The binder covers a surface where a helix, neighbouring strands and loops meet on a bacterial protein, the thiamin/hydroxymethyl pyrimidine-binding YkoF putative domain-containing protein. Structures and effects on binding alike are computational calls, not measurements.

Target, possibly a single domain: MIQAEVSLYPLKELDIATDINDFLNQLKSTGLDVEFGRMSSIVSGELPQVFDGLKEAFQKIADKKQSVLIIKVSNACPLPKQKR

Starting nanobody: QVQLQESGGGLVQAGDSLRLSCAASGRTDSIYLTGWFRQAPGKEREFVAGINWNGGFTHYADFVKGRFTISRDNVKNTVYLQMNSLKPEDTAVYYCAALVFYPGDDERTSKIYWGQGTQVTVSS

This is the structural model for those sequences.
Amino acid sequence: MIQAEVSLYPLKELDIATDINDFLNQLKSTGLDVEFGRMSSIVSGELPQVFDGLKEAFQKIADKKQSVLIIKVSNACPLPKQKR
Amino acid sequence: QVQLQESGGGLVQAGDSLRLSCAASGRTDSIYLTGWFRQAPGKEREFVAGINWNGGFTHYADFVKGRFTISRDNVKNTVYLQMNSLKPEDTAVYYCAALVFYPGDDERTSKIYWGQGTQVTVSS
């Protein structure tokens, strides 16, 4: 069981809410536990499943536009469940 | 509701520098991303630079080519655009903007707030 704090930033625009929602919903559809947050989201699951899910979801947006995905991962001190 | 107030514009010569400021007030804890846009007469508003609200990530339009730097003062809730090596082509009204996210069920709702703009004029 690991946790990843994730934030997606499609570049050079502000109208990005749809892209972020599609990314998070795709992660959720893979069966990962996704907690939506205001500044970032928390993804929880087994290490291979979390990274495979992030890879697939990011690839989908990366095929369309330049983006940055910020990921903070922990397996020894899980991230807090509280919203930021 | 978020309010944005720009300052620091003016008339300068080519090669000069200016620093624009954007002071954010109101519900600033809901801001996800801020940035600068510009609009020259007869042209569409275009992206210049962006910074996430936590300040760890910045990005720039291609035409910037290292001349501008966006930064944020977390204490003052102020975003800066340092503009160096200014060219006449940089003449425009510069707008600060903020994307605010509000939590929803499985989707975020969002709103974009704009400042009033500050004029930058670069003469040769």
């Amino acid at each position: 069981m690991i946790q990843a704090e994730v934030s997606l930033y499609p570049l050079k625009e502000l109208d990005i809410a749809t892209d972020i929602n599609d990314f998070l919903n795709q992660l959720k559809s893979t069966g990962l536990d996704v907690e939506f947050g205001r500044m970032s989201s928390i993804v929880s699951g087994e290490l291979p499943q979390v990274f495979d899910g992030l890879k697939e979801a990011f690839q989908k947006i990366a095929d369309k536009k330049q983006s940055v995905l910020i990921i903070k991962v922990s397996n020894a001190c899980p991230l807090p469940k509280q919203k930021r | 509701q978020v309010q944005l107030q720009e300052s620091g514009g003016g008339l300068v010569q080519a090669g000069d520098s200016l620093r624009l400021s954007c002071a954010a007030s109101g519900r600033t804890d809901s801001i996800y991303l801020t940035g600068w846009f510009r609009q020259a007469p007869g042209k569409e508003r275009e992206f210049v630079a962006g910074i996430n609200w936590n300040g760890g990530f910045t990005h720039y339009a291609d035409f910037v080519k290292g001349r501008f730097t966006i930064s944020r003062d977390n204490v003052k809730n102020t975003v800066y655009l340092q503009m160096n090596s200014l060219k006449p082509e940089d003449t425009a009204v510069y707008y600060c903007a903020a994307l605010v996210f509000y939590p929803g069920d499985d989707e975020r709702t969002s709103k974009i707030y704009w400042g009033q703009g500050t004029q930058v004029t670069v003469s040769s």

Numbering runs sequentially along each chain, without an antibody scheme. Replacements are always in the binder, and each variant is compared with the parent, the best design so far.

## Variant 1

Q: How does S30N+L99V+E107T alter the interaction with the target?

A: The predicted interaction is enhanced, and this becomes the parent. In CDR1, serine 30 only grazes target R38, whereas the longer asparagine rests against it and forms a hydrogen bond. In CDR3, V99 keeps leucine's hydrophobic contacts with target L14 and I16, while T107 touches target N21 less than glutamate did. The new hydrogen bond may help, but no replacement is isolated.

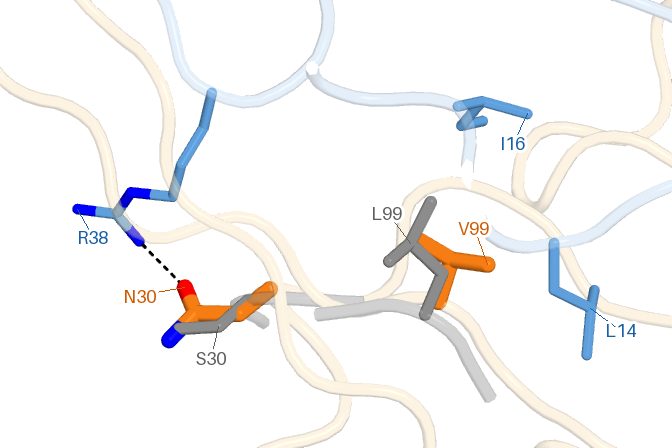
L99V and S30N near target L14, I16 and R38, with old side chains gray, new ones orange and target residues blue. Dashes in these pictures mark polar contacts in a single prediction; the discussion ignores those that don't recur across predictions.

## Variant 2

Q: Would P103D+R108N be a gain or a loss for binding?

A: A predicted loss, so the parent stays. In CDR3, D103 lies against target G37 and R38 but makes no salt bridge. The shorter N108 gives up arginine's contact with target I20 and its hydrogen bond to target S41, which suggests that reach matters here. Binder N30 also loses its bond to target R38.

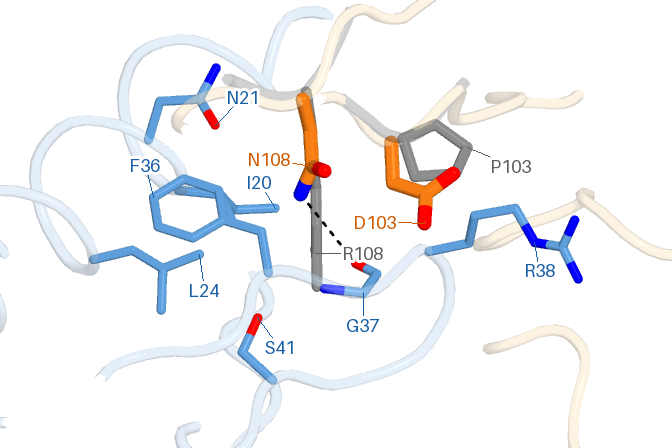
R108N and P103D near target I20, N21, G37, R38 and S41.

## Variant 3

Q: Does N30D+I31L+P103R make the binder less effective?

A: Yes, it is predicted to be less effective and is set aside. D30 gains a salt bridge with target R38, and position 31 skims target M39 as before. Proline 103 rested on target R38; arginine instead lies against target F36 and G37, with its positive charge near R38. Repulsion may outweigh the new salt bridge.

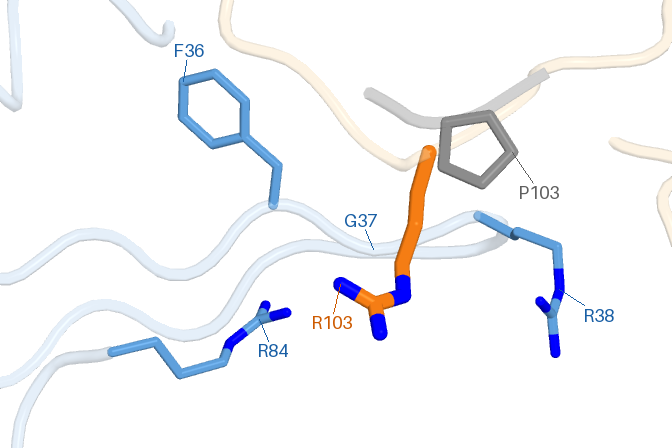
P103R near target F36, G37 and R38.

## Variant 4

Q: Would ordering D105S+R108Y give me a better binder?

A: No, the prediction is an equivalent binder, and the parent stays. Tyrosine 108 preserves arginine's hydrogen bonds and contact with target I20, and its ring adds target L24 and F36, a fitting hydrophobic setting. Position 105 only brushes target F36 either way. Elsewhere, binder F57 leaves target I70 and binder V99 leaves target I16, perhaps offsetting the added packing.

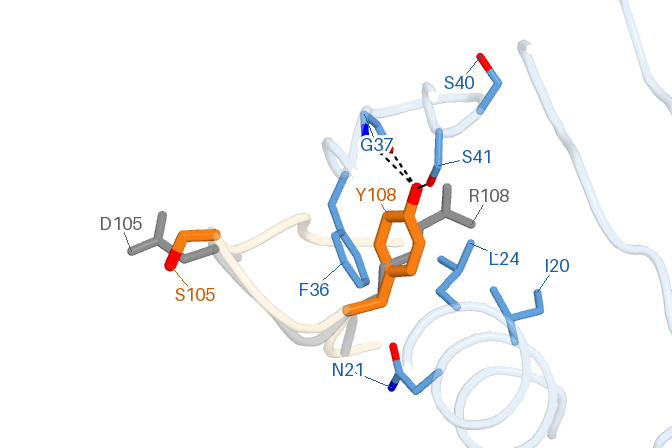
R108Y and D105S near target I20, L24, F36 and S41.

## Variant 5

Q: Is binding lost with P103A+R108Y?

A: No, predicted binding is preserved, though the parent is not displaced. Y108 again spreads over target I20, L24, F36 and G37, and binder T107 gains a hydrogen bond to target N21. The small A103 loses proline's contact with target R38. The changes may cancel, or each may matter little.

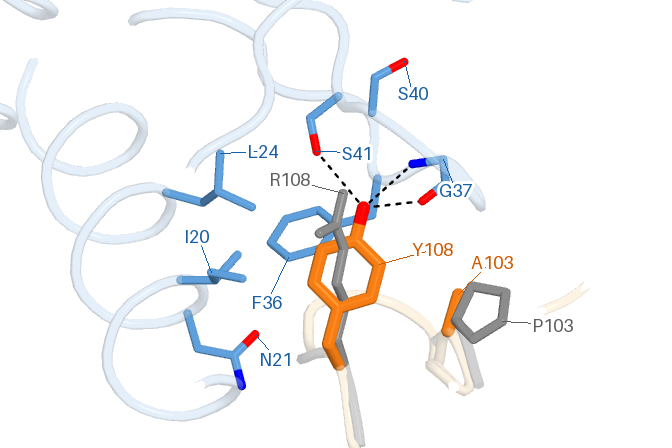
R108Y and P103A near target I20, L24, F36 and G37.

## Variant 6

Q: How does Y32K+A97T+P103S alter the interaction?

A: The predicted interaction is greatly diminished, and the variant is dropped. The model cannot place it reliably, so only the old contacts offer clues. In CDR1, Y32 sits among target Y9, I16, I20 and M39 and hydrogen bonds to the backbone of target L8. A charged lysine probably suits this hydrophobic site poorly. However, A97 at the edge of target L14 and P103 on target R38 also change.

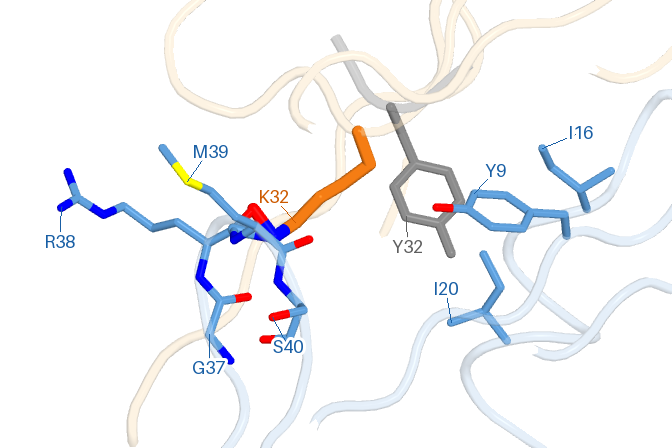
Y32K near target Y9, I16, I20 and M39.

## Variant 7

Q: Would N30S+V99R+T107P be a gain or a loss?

A: A large predicted loss, so the parent stays. No dependable arrangement of the complex emerges. Arginine 99 would bring bulk and charge to where valine meets target L14 and I16. Proline could distort CDR3 near target N21, and serine removes the amide that bonded to target R38. Any of these might contribute.

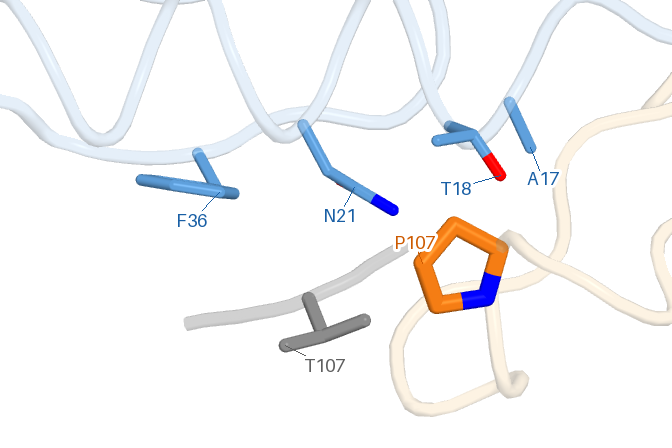
T107P near target A17, N21 and F36, with the variant laid onto the earlier design's pose.

## Variant 8

Q: Does N30S+Y32F+T107E make the binder less effective?

A: Yes, it is modelled as less effective and is not kept. F32 retains tyrosine's hydrophobic contacts but, lacking the hydroxyl, loses the hydrogen bond to the target L8 backbone. Positions 30 and 107 return to their starting residues: S30 loses the bond to target R38, and E107 only grazes target N21. The cost cannot be pinned on the hydroxyl alone.

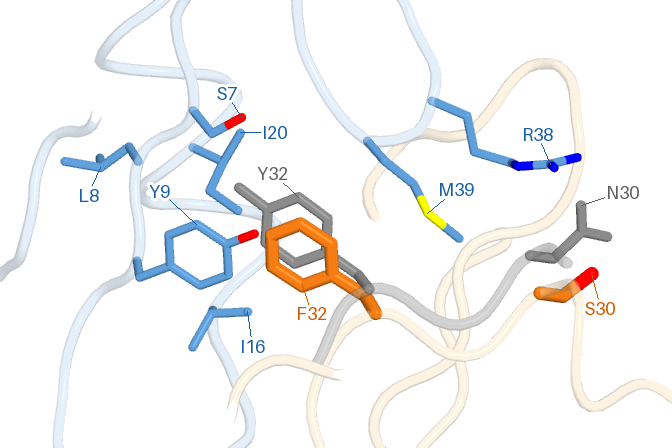
Y32F and N30S near target L8, Y9, R38 and M39.

## Variant 9

Q: Would ordering F101L+D105S+R108Y give me a better binder?

A: Yes, a better one by prediction, and it becomes the parent. This is variant 4 plus F101L, so leucine makes the difference in this background. Phenylalanine 101 in CDR3 touched target I16, A17 and I20, while leucine keeps only I20. Y108 makes its broad ring contacts and adds a hydrogen bond to the target S40 backbone; S105 remains peripheral. Perhaps the smaller leucine lets the loop settle more comfortably.

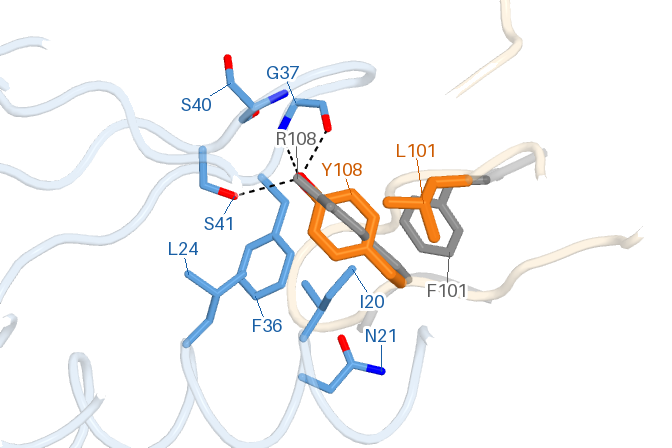
R108Y and F101L near target I20, L24, F36, S40 and S41.

## Variant 10

Q: Is binding lost with D29S+S105T+Y108R?

A: Yes, predicted binding declines, and the parent stays. In CDR1, the neutral S29 forfeits aspartate's salt bridge with target R38. Arginine 108 keeps the hydrogen bonds but loses the packing against target I20, L24, F36 and G37. T105, like serine, hardly reaches target F36. The lost charge pair and lost ring are both plausible causes.

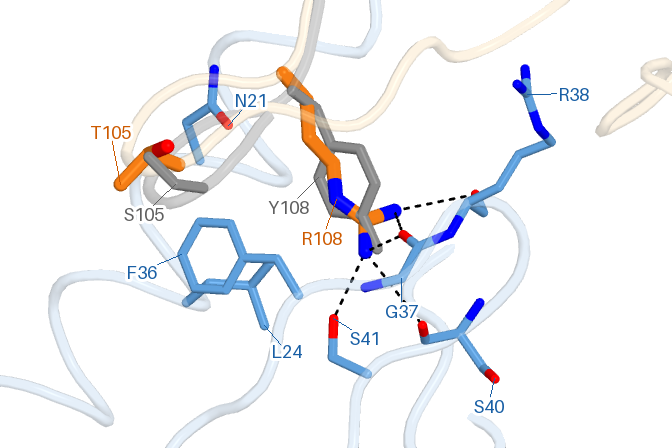
Y108R and S105T near target L24, F36, G37 and S41.

## Variant 11

Q: How does Y32H+T107I+Y108L alter the interaction?

A: The computed interaction is diminished, so the variant is set aside. The smaller, more polar H32 still bonds to the target L8 backbone and touches target Y9, but leaves I16, I20 and M39. I107 cannot make threonine's hydrogen bond to target N21. L108 keeps target I20 and F36 but loses L24 and the bonds to G37, S40 and S41. Each new side chain does only part of the old job.

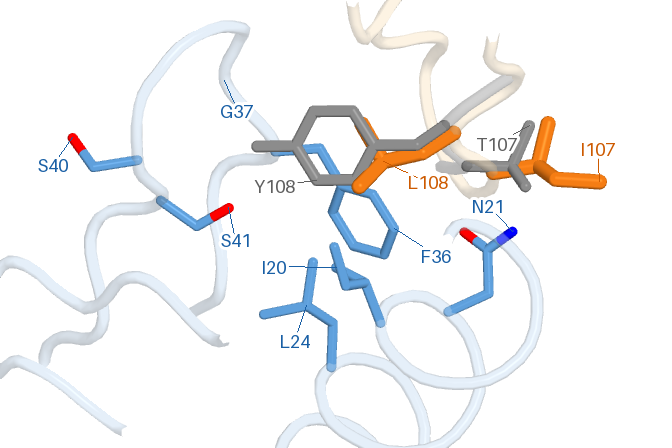
Y108L and T107I near target I20, N21, F36 and S41.

## Variant 12

Q: Would G104A+Y108W be a gain or a loss?

A: A predicted loss, leaving the parent in place. Tryptophan 108 lies against target F36, G37 and R38, abandoning I20, L24 and the hydrogen bonds to G37, S40 and S41. Its larger ring apparently fits differently from tyrosine's. A104 loses glycine's faint contact with target F36 and may also restrict CDR3. Binder D29 loses its salt bridge too.

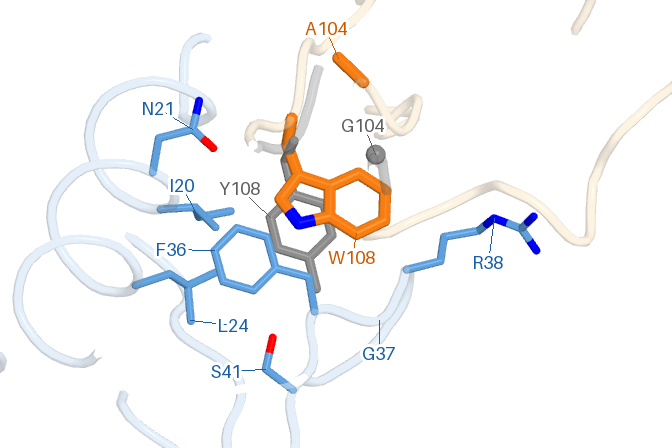
Y108W and G104A near target I20, L24, F36, G37 and R38.

## Variant 13

Q: Does G56S+F57L make the binder less effective?

A: No, it is predicted to be more effective and becomes the parent. In CDR2, L57 keeps phenylalanine's contacts with target Y9 and V68 but gives up L11 and I70. S56 just reaches target I70, which glycine did not. Nearby, binder N52 regains a hydrogen bond to target Y9, and binder W53 returns to target M39. The pair may seat CDR2 better, though their shares are unknown.

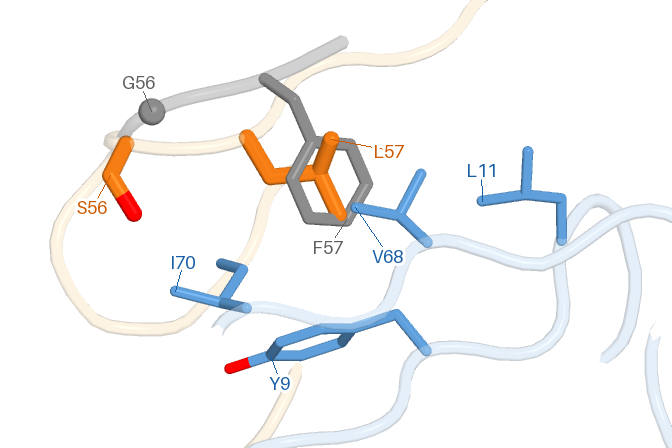
F57L and G56S near target Y9, L11, V68 and I70.

## Variant 14

Q: Would ordering Y32R+N52G+G104K give me a better binder?

A: No, it is expected to be worse, and the parent stays. R32 still touches target Y9 and M39, but leaves I16 and I20 and bonds to the backbone of target R38 instead of L8. Glycine 52 has no side chain to reproduce asparagine's packing and hydrogen bond with target Y9. K104 remains marginal beside target F36. The losses at 32 and 52 are the likelier causes.

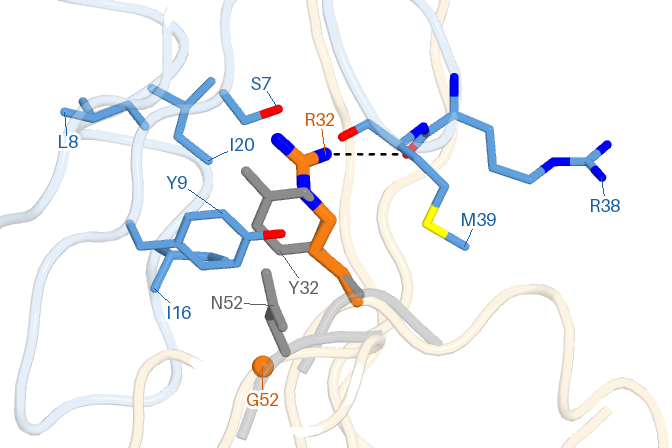
Y32R and N52G near target L8, Y9, I16, I20 and R38.

## Variant 15

Q: Is binding lost with N30T+T107G?

A: No, modelled binding is preserved, and the parent is retained. N30 by now only skims target R38 and M39, and threonine rests against R38. G107 gives up the hydrogen bond to target N21. That bond seems dispensable, unless the new contact compensates for it.

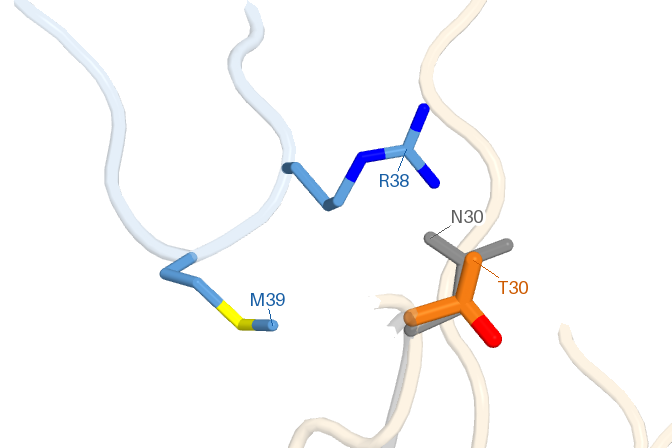
N30T near target R38 and M39.

## Variant 16

Q: How does L57I+G104Q+S110Y alter the interaction?

A: The predicted interaction is essentially unaltered, so the parent stays. I57 keeps target Y9 and V68 and adds I70, while Q104 hardly touches target F36. In CDR3, serine 110 only grazed target A17; tyrosine packs against it and hydrogen bonds to target D15. The contacts do not explain why these additions bring no gain.

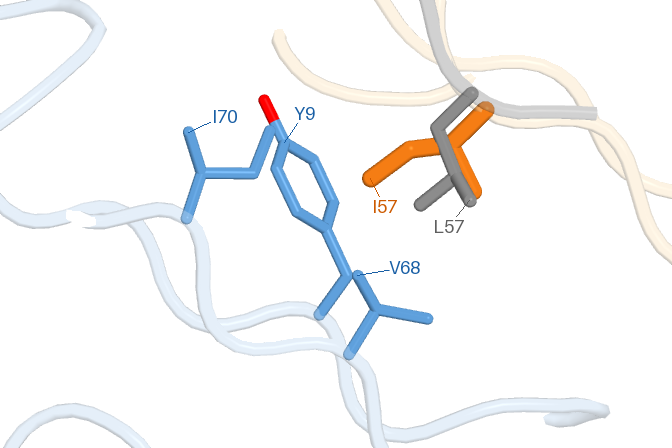
L57I near target Y9, V68 and I70.

## What this target wants

The best design is variant 13, predicted to bind far better than the start, with a confidently modelled interface. It carries S30N+G56S+F57L+L99V+F101L+D105S+E107T+R108Y.

Final sequence: QVQLQESGGGLVQAGDSLRLSCAASGRTDNIYLTGWFRQAPGKEREFVAGINWNGSLTHYADFVKGRFTISRDNVKNTVYLQMNSLKPEDTAVYYCAAVVLYPGSDTYTSKIYWGQGTQVTVSS

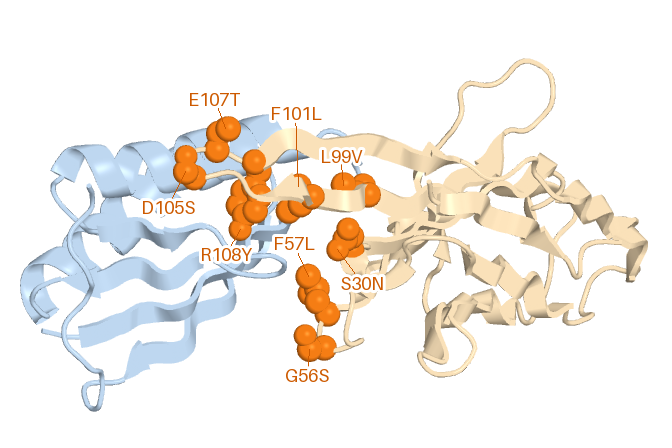
The whole final complex, with the target pale blue, the binder pale orange and side chains that differ from the start as orange spheres.

Because replacements came in groups, most preferences are inferences. The predictions favor tyrosine at binder position 32, combining a ring against target Y9, I16, I20 and M39 with a hydrogen bond to the L8 backbone. Every variant replacing it fares worse. Tyrosine at binder position 108 similarly joins packing on target I20, L24 and F36 with bonds to G37 and S41, although its arrival comes with a gain only alongside binder L101.

Elsewhere, the predictions favor moderately sized aliphatic side chains: leucine or isoleucine at 57 against target Y9 and V68, valine at 99 against target L14 and I16, and leucine at 101. They also favor keeping binder N52 beside target Y9, and binder D29 and P103 near target R38. Binder positions 30, 107 and 110 allow some variety.

The modelled outcomes argue against positive charge at 32, 99 or 103, against asparagine, leucine or tryptophan at 108, and possibly against proline at 107. Extra contacts alone do not assure a predicted gain: both phenylalanines that give way to leucine touched more of the target than their successors.